# Fitting a nanobody to a polar patch on galactoside O-acetyltransferase

How does a protein grip a surface that water already suits? This site on galactoside O-acetyltransferase from Bacillota is mostly loops, with serines, asparagines and charged residues among a few aliphatic side chains. Any polar group that a binder buries gives up water and needs a replacement partner.

The target sequence is: MIELFYRIIKKILIIFHKILNFGLYKNGVILYGIPKLINRKNINLDHNVRINGNVFIHGDGGVHIGENTTLSYGATIISTGYDVRSWDKNKINKNHKSKSINIGKNVWICANATILPGVNISDEIVVAAGSLVNSDLLESGYIYGGIPAKKLRKFYKG

The starting nanobody is: QVQLVESGGGLVQAGGSLRLSCAASGRTSSIKVVAWFRRAPGKEREFVAAIFWGNGGTYYTDSVKGRFTISRDHAKNTVSLQMNSLRPEDTAVYYCAATGRVSLEEEYFASWGQGTRVTVSA

This is the structural model for those sequences.
Amino acid sequence: MIELFYRIIKKILIIFHKILNFGLYKNGVILYGIPKLINRKNINLDHNVRINGNVFIHGDGGVHIGENTTLSYGATIISTGYDVRSWDKNKINKNHKSKSINIGKNVWICANATILPGVNISDEIVVAAGSLVNSDLLESGYIYGGIPAKKLRKFYKG
Amino acid sequence: QVQLVESGGGLVQAGGSLRLSCAASGRTSSIKVVAWFRRAPGKEREFVAAIFWGNGGTYYTDSVKGRFTISRDHAKNTVSLQMNSLRPEDTAVYYCAATGRVSLEEEYFASWGQGTRVTVSA
């Protein structure tokens, strides 16, 4: 009873969230939870993208997520941060450095994986749970994982 | 569709420089990567350099690293390839290509220019 009640309320909240953000979700995005979004106008989600609960997307540098890609629970996509190269012993500037993130088609960003500014991820890649991606992943058909993420193994049969 | 037009090819002595340009028109909002490929006489077409349209990330084949620089003029929808310290083995027809995929694999590049010839004499 209580579990069914919570599921109904959650579905209602997702519907309102999608209505308030129609431009973002108009391409047939499937929500299993409400993501936390910063600078939504710089976020572009293609057809049949799936977003699970506790997902965070910081769009300041631009974020594009390709068709059929899944963001699992707790996936974190951050396109900006402080530019620490300008920090000096006696002077800290809180200037941001933003770089776009581009994620291809049919990618699986597993639970609690973090994608950092400026990363390009090619089509048909799996990013293992808990991974930190700080460089481009450009070989399709592979699982990448770790901190920082490295190529682990091919998942294509062939 | 995306249309690509190359320019800047020509004849140059070894050690010299050339700057190739690629002007993109049409549905340029769909572009993810622009790349240069080249075909030397009697050889397969090979990847030279690429730039990611959104964030400006660049990639180079090993034989051109440090000598070639790919760059993008955001305002003009053009991509340039600055080729310095040219060698006779750089002689080829250079092609500009674009893909709507996040990939450097040649088979995913759907739009191609007609090519511009670069000849490097000894």

Nothing here is measured; every structure and outcome is a computed prediction. Residues are numbered sequentially along each chain, with no antibody numbering scheme.

At the start, the nanobody's CDR1 meets target H64 through K32. In CDR2, F52 lies against target N120 and L138, G54 and N55 hydrogen-bond to target S100, and Y59 reaches target D136 and L138. CDR3 sets R101 by target D123, V102 against target N102 and N120 to S122, and L104 on target L138. This design is the first incumbent, the running best on which each trial is built and against which it is judged.

## The contacts of CDR2 and CDR3

What happens if CDR3 takes R101K and S103L together? The calculation strongly disfavors the pair. Binder R101 forms a salt bridge with target D123, close to the like charge of target K105, while binder S103 only grazes target S122. The variant cannot be placed reliably, so its contacts are unknown. Lysine keeps the charge but may lack arginine's geometry, or leucine may be too bulky.

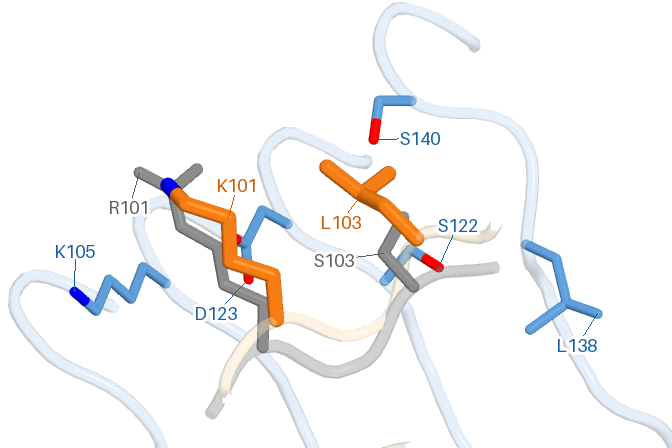
R101K and S103L near target K105, S122 and D123, with old side chains gray, new ones orange and target residues blue. These views use one predicted model apiece and draw its polar contacts as dashes; the discussion ignores those that don't recur across predictions.

How does the nanobody fare with K32T and N55A? Binding is predicted to weaken greatly. In the incumbent, K32 rests on target H64 and hydrogen-bonds to it, and N55 bonds to target N120 and the backbone of target S100 and G118. Alanine's side chain can make no such bonds, a plausible reason why no dependable complex emerges, although K32T may share the blame.

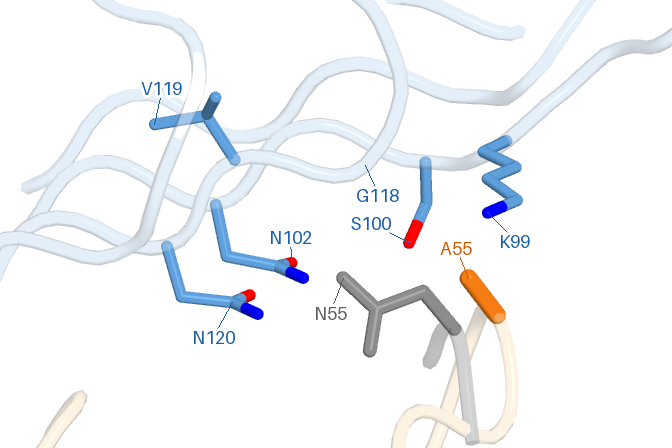
N55A beside target S100, G118 and N120.

What about larger hydrophobic surfaces, from N55L and V102W? This variant is far inferior by the score, and its position on the target is uncertain. Binder V102 nestles against target N102, N120, I121 and S122, with a backbone hydrogen bond to that serine. Tryptophan may not fit there, and leucine at 55 has roughly asparagine's size without its polar amide.

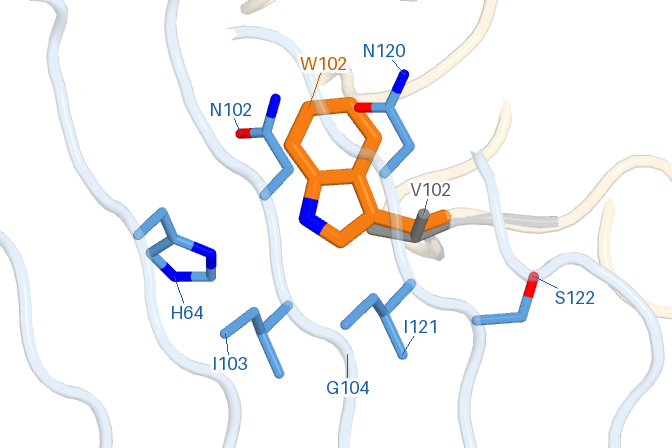
V102W laid onto the earlier design's pose, among target N102, N120, I121 and S122.

Suppose N55L is paired with G54H instead? The result is a large predicted loss, with no trustworthy arrangement to inspect. The amide of binder N55 is again removed, and a ring replaces the glycine whose backbone bonds to target S100. Either mutation could disturb the way CDR2 meets that target loop.

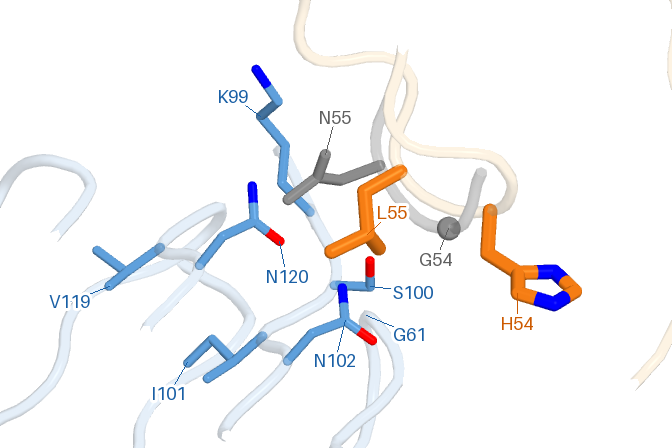
G54H and N55L laid onto the earlier design's pose, near target S100, N102 and N120.

What do the polar mutations N55D and V102Q bring? They are heavily disfavored by the calculation, which settles on no clear binding mode. Aspartate resembles asparagine in shape but cannot donate a side-chain hydrogen bond to a backbone carbonyl. Glutamine puts a long, flexible group where compact valine lies against target I121 and its neighbors. Both are reasonable suspects.

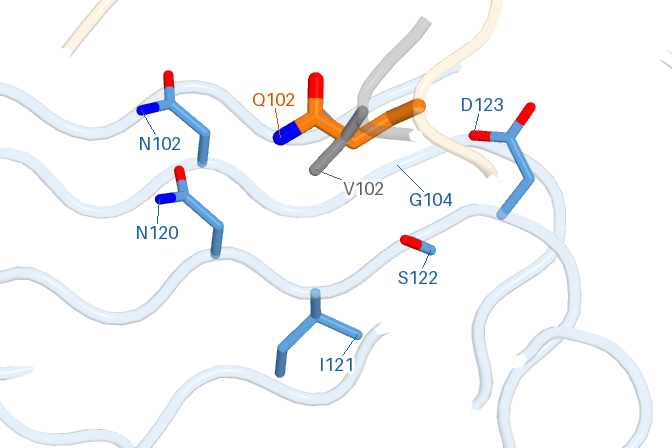
V102Q beside target N102, N120, I121 and S122.

And if the same positions receive rings, through N55F and V102H? A steep predicted loss follows, and the new contacts cannot be assigned. Phenylalanine offers no replacement for the bonds to target S100, G118 and N120, while histidine is wider and more polar than valine. Because the mutations come together, their costs cannot be separated.

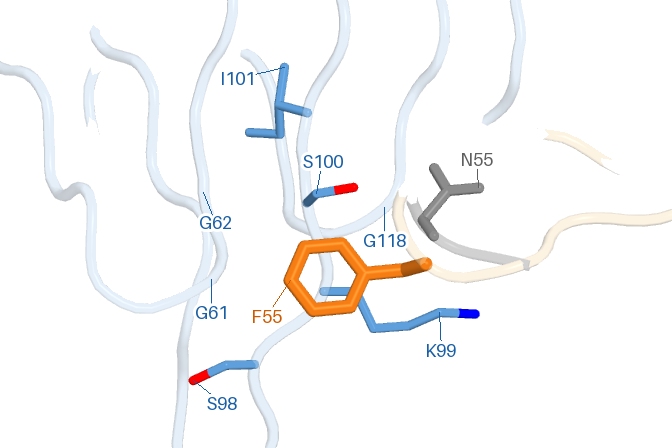
N55F laid onto the earlier design's pose, near target K99, S100 and G118.

## CDR1 and the CDR3 stretch from 102 to 104

What does K32Y do on its own? It is predicted to weaken binding. Like the lysine, the tyrosine lies against target H64 and hydrogen-bonds to it, so the contacts do not explain the loss. Keeping the same kinds of contact is no guarantee of keeping the same outcome.

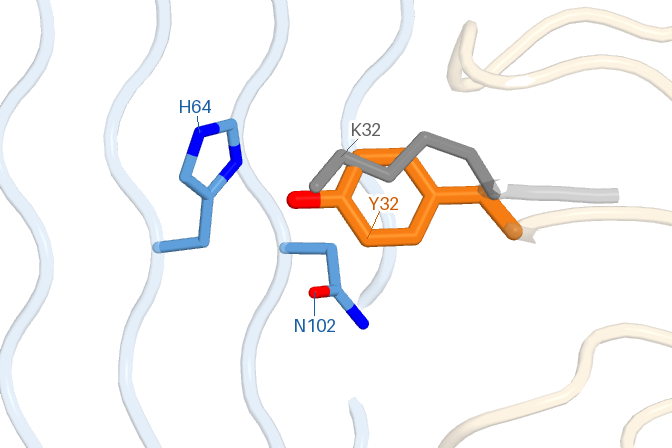
K32Y beside target H64 and N102.

How do G54H and V102S fare, with binder N55 left in place? They are far inferior by the score and yield no credible complex. Serine would offer less nonpolar surface to target N120 through S122, and histidine might sit awkwardly by target S100. Evidently, keeping N55 is not enough to hold the modelled interface together.

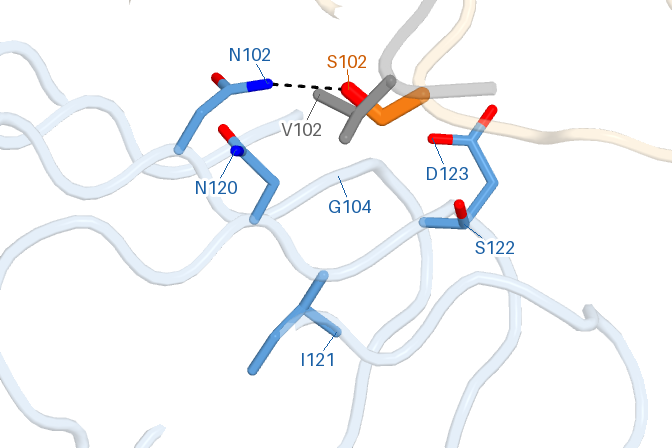
V102S among target N102, N120, I121 and S122.

What follows from V102T with S103G? Binding is expected to weaken sharply, and the nanobody's placement becomes doubtful. Threonine keeps valine's branched shape but trades a methyl for a hydroxyl, which may be costly to bury. Binder S103 hardly meets target S122, so any effect of glycine may come from loosening the loop.

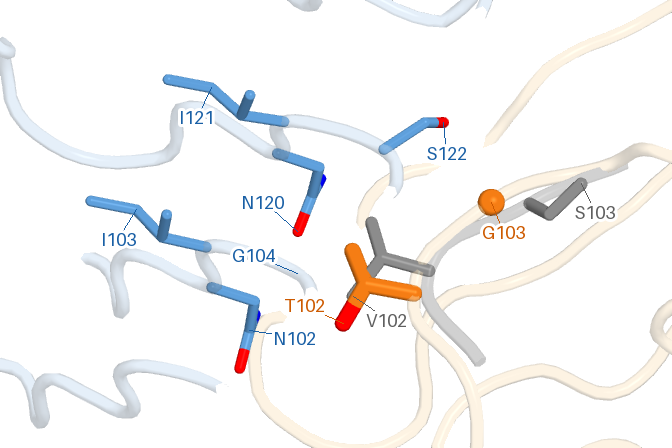
V102T and S103G near target N102, N120 and S122.

What if the only mutation is L104Q? The predicted loss is large, and here it belongs to a single position. Binder L104 rests against target L138, whereas the glutamine variant has no well-defined fit. Leucines in contact shield each other from water, and a polar amide probably cannot serve the same purpose.

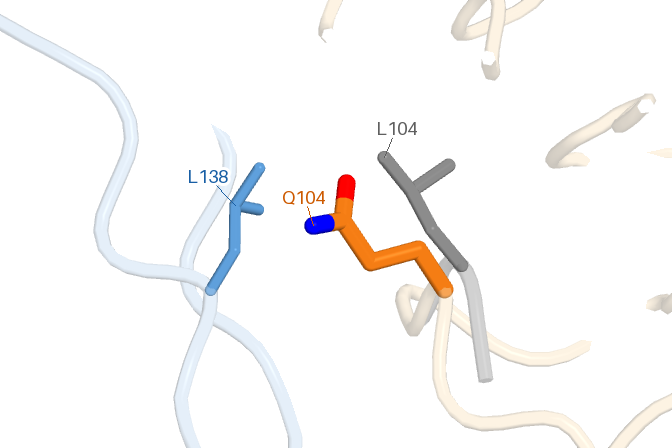
L104Q beside target L138.

Where do K32V and T58R lead? The calculation favors them, and the variant becomes the incumbent. Binder position 32 gives up target H64 and, as valine, leans on target N102. Position 58 has no lasting target contact before or after. Meanwhile binder N55 loses its hold on target S100 and N120 and gains a hydrogen bond to target D136. A shorter side chain at 32 may let the loops settle differently, but neither mutation can be credited alone.

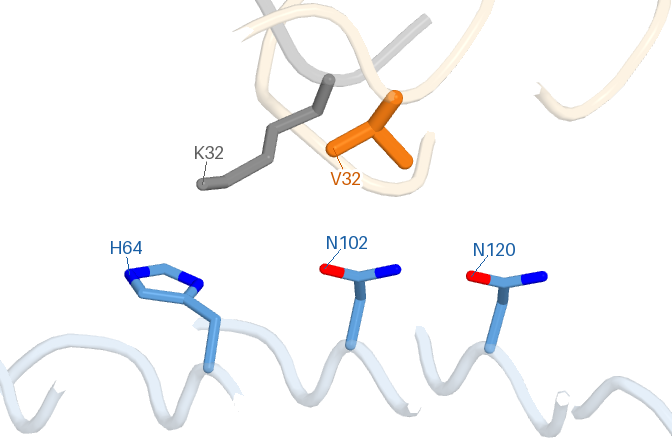
K32V near target H64, N102 and N120.

## The loops facing target D123, D136 and L138

With V32 and R58 carried forward, what comes of N55F and R101F? They bring a severe predicted loss and no reliable structure for the complex. In this incumbent, N55 bonds to target D136 and the backbone of target G118, while R101 pairs with target D123 and lies against target K105. Phenyl rings can supply neither those hydrogen bonds nor the salt bridge, which may account for the result.

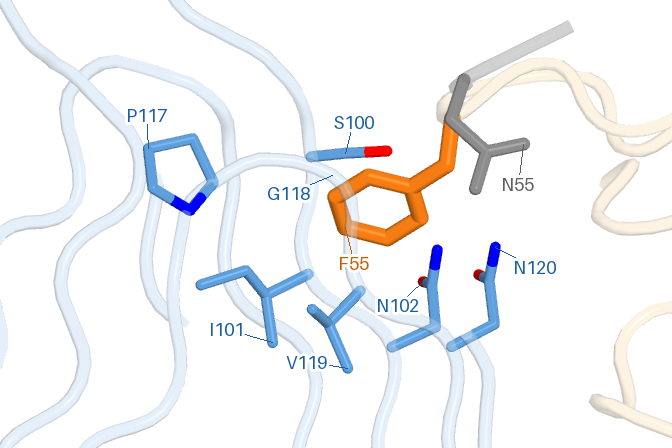
N55F laid onto the earlier design's pose, by target S100, G118 and N120.

How does the incumbent respond to Y59M and V102T? The pair is strongly disfavored by the calculation, leaving the binding geometry unresolved. Binder Y59 hydrogen-bonds to target D136 and covers target L138; methionine is hydrophobic but has no ring or hydroxyl. V102T has now appeared in two poor variants, which casts suspicion on it without isolating its effect.

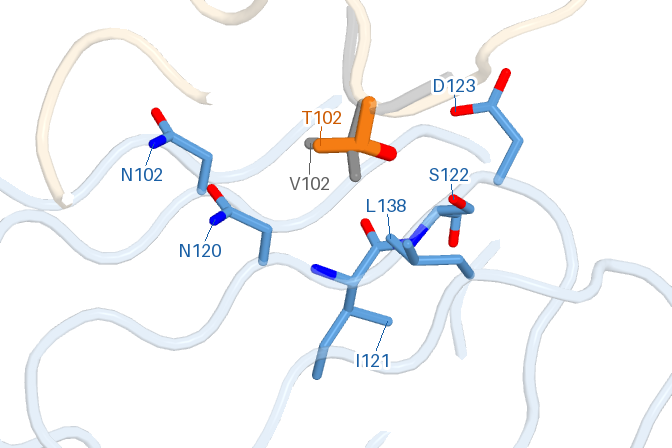
V102T laid onto the earlier design's pose, among target N102, N120, I121 and S122.

What is the effect of a negative charge introduced by S103E? This mutation alone is predicted to weaken binding greatly. Binder S103 has no persistent target contact in the incumbent, and the variant cannot be positioned with confidence, so contacts offer no direct explanation. Repulsion from nearby target D123 is one possibility, and a changed CDR3 shape is another.

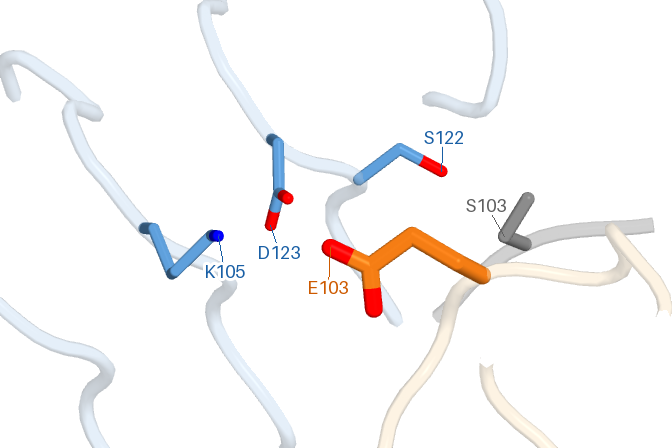
S103E near target K105, S122 and D123.

What about adding hydroxyls to CDR2 with F52Y and G54S? The variant is about level by the score, so the incumbent stays. Tyrosine lies on target N120 and L138 just as phenylalanine does. Where binder G54 only brushes target S100, serine presses against target S100 and G118 and bonds to target N120 and the G118 backbone. However, binder V102 loses its backbone bond to target S122, so gains and losses may cancel.

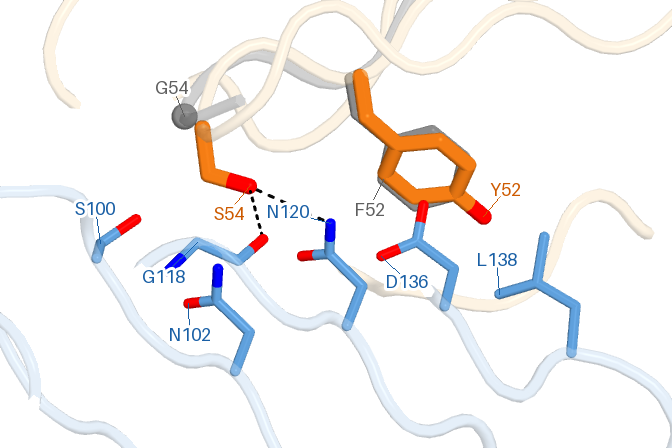
F52Y and G54S near target S100, G118, N120 and L138.

## The periphery and the CDR2 turn at target S100

What do T28I and E105K do, at binder positions with no steady hold on the target? They give a predicted gain and form the new incumbent. Neither new side chain makes a stable target contact. Elsewhere, binder N55 recovers its contacts with target S100 and N120 and releases target D136, while binder V32 leaves target N102. The effect may be indirect, through loop shape or overall charge, and cannot be assigned to either mutation.

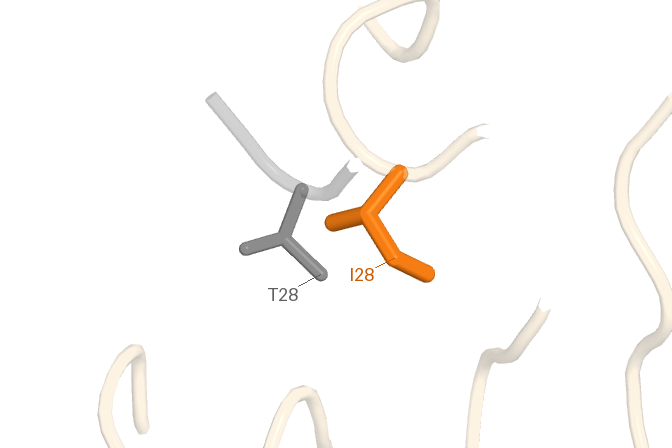
T28I, with no target residue close enough to be drawn.

On that background, what does G54N change? It is predicted to strengthen binding and is carried forward. Glycine scarcely reaches target S100, but asparagine rests against it, bonds to it through both backbone and side chain, and also bonds to target N102. An amide can both donate and accept hydrogen bonds, which probably suits these small polar partners.

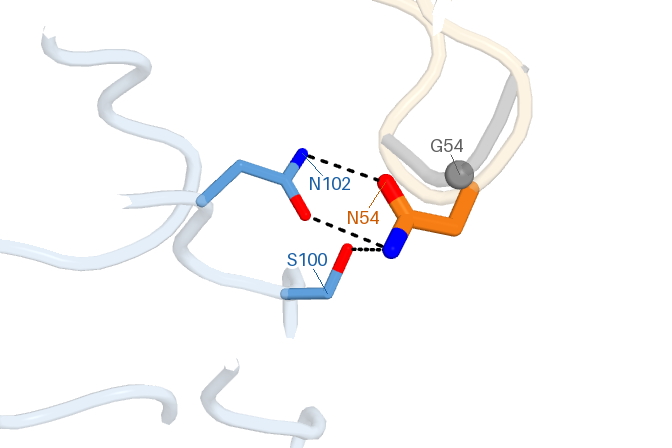
G54N beside target S100 and N102.

What happens when I28T and N54G restore those starting residues? The variant is far inferior by the score, and the incumbent stands. Binder position 54 loses its hydrogen bonds to target S100 and N102, keeping only a glancing touch on the serine. That agrees with the preceding trial. Binder position 28 has no regular target contact in either form, although the size of the loss suggests that it may matter too.

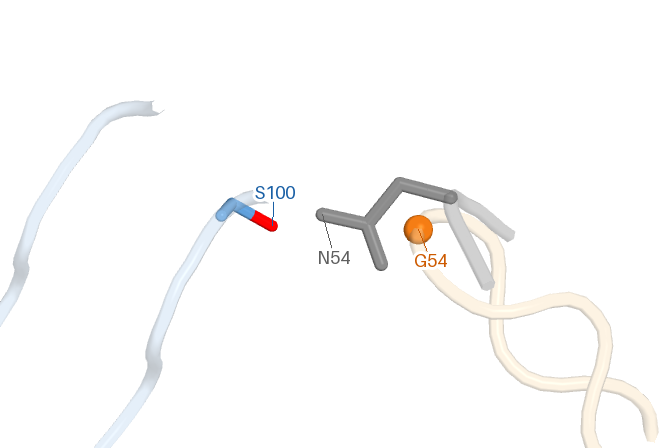
N54G beside target S100, with the old binder laid onto the new pose.

## The whole interface

The best design carries T28I, K32V, G54N, T58R and E105K. It is far superior to the start by the score, and its interface is predicted with confidence.

Its sequence is: QVQLVESGGGLVQAGGSLRLSCAASGRISSIVVVAWFRRAPGKEREFVAAIFWNNGGRYYTDSVKGRFTISRDHAKNTVSLQMNSLRPEDTAVYYCAATGRVSLKEEYFASWGQGTRVTVSA

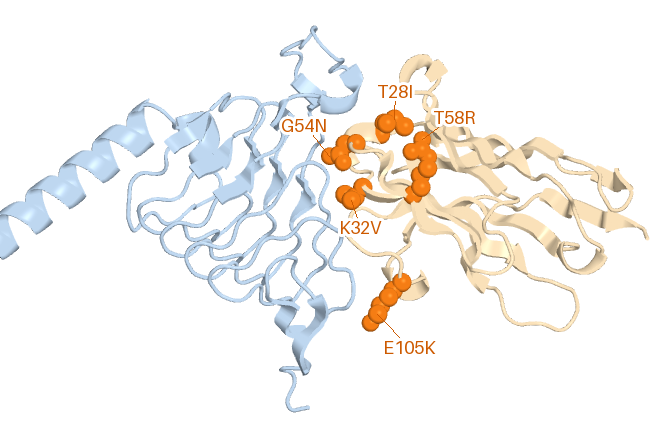
The final complex, with the target pale blue, the binder pale orange and the side chains that differ from the start as orange spheres.

What, then, does this target want from a binder? The predictions favor short amides in the CDR2 turn: N54 for target S100 and N102, and N55 for target N120 and the backbone of target S100 and G118. In CDR3 they favor compact, nonpolar V102 against target N102 and N120 to S122, hydrophobic L104 on target L138, and positive R101 by target D123. Binder aromatics complete the face, with F52 on target N120, where tyrosine also appears tolerated, and Y59 spanning target D136 and L138. Single mutations support N54 and L104 directly; the case for N55, Y59, R101 and V102 rests on their contacts and on paired mutations.

The predictions also favor binder V32 with R58 and I28 with K105, though none keeps a steady target contact in the final design. They advise against glutamine at binder position 104, glutamate at 103 and tyrosine at 32, and against every tested combination that replaces N55 or V102.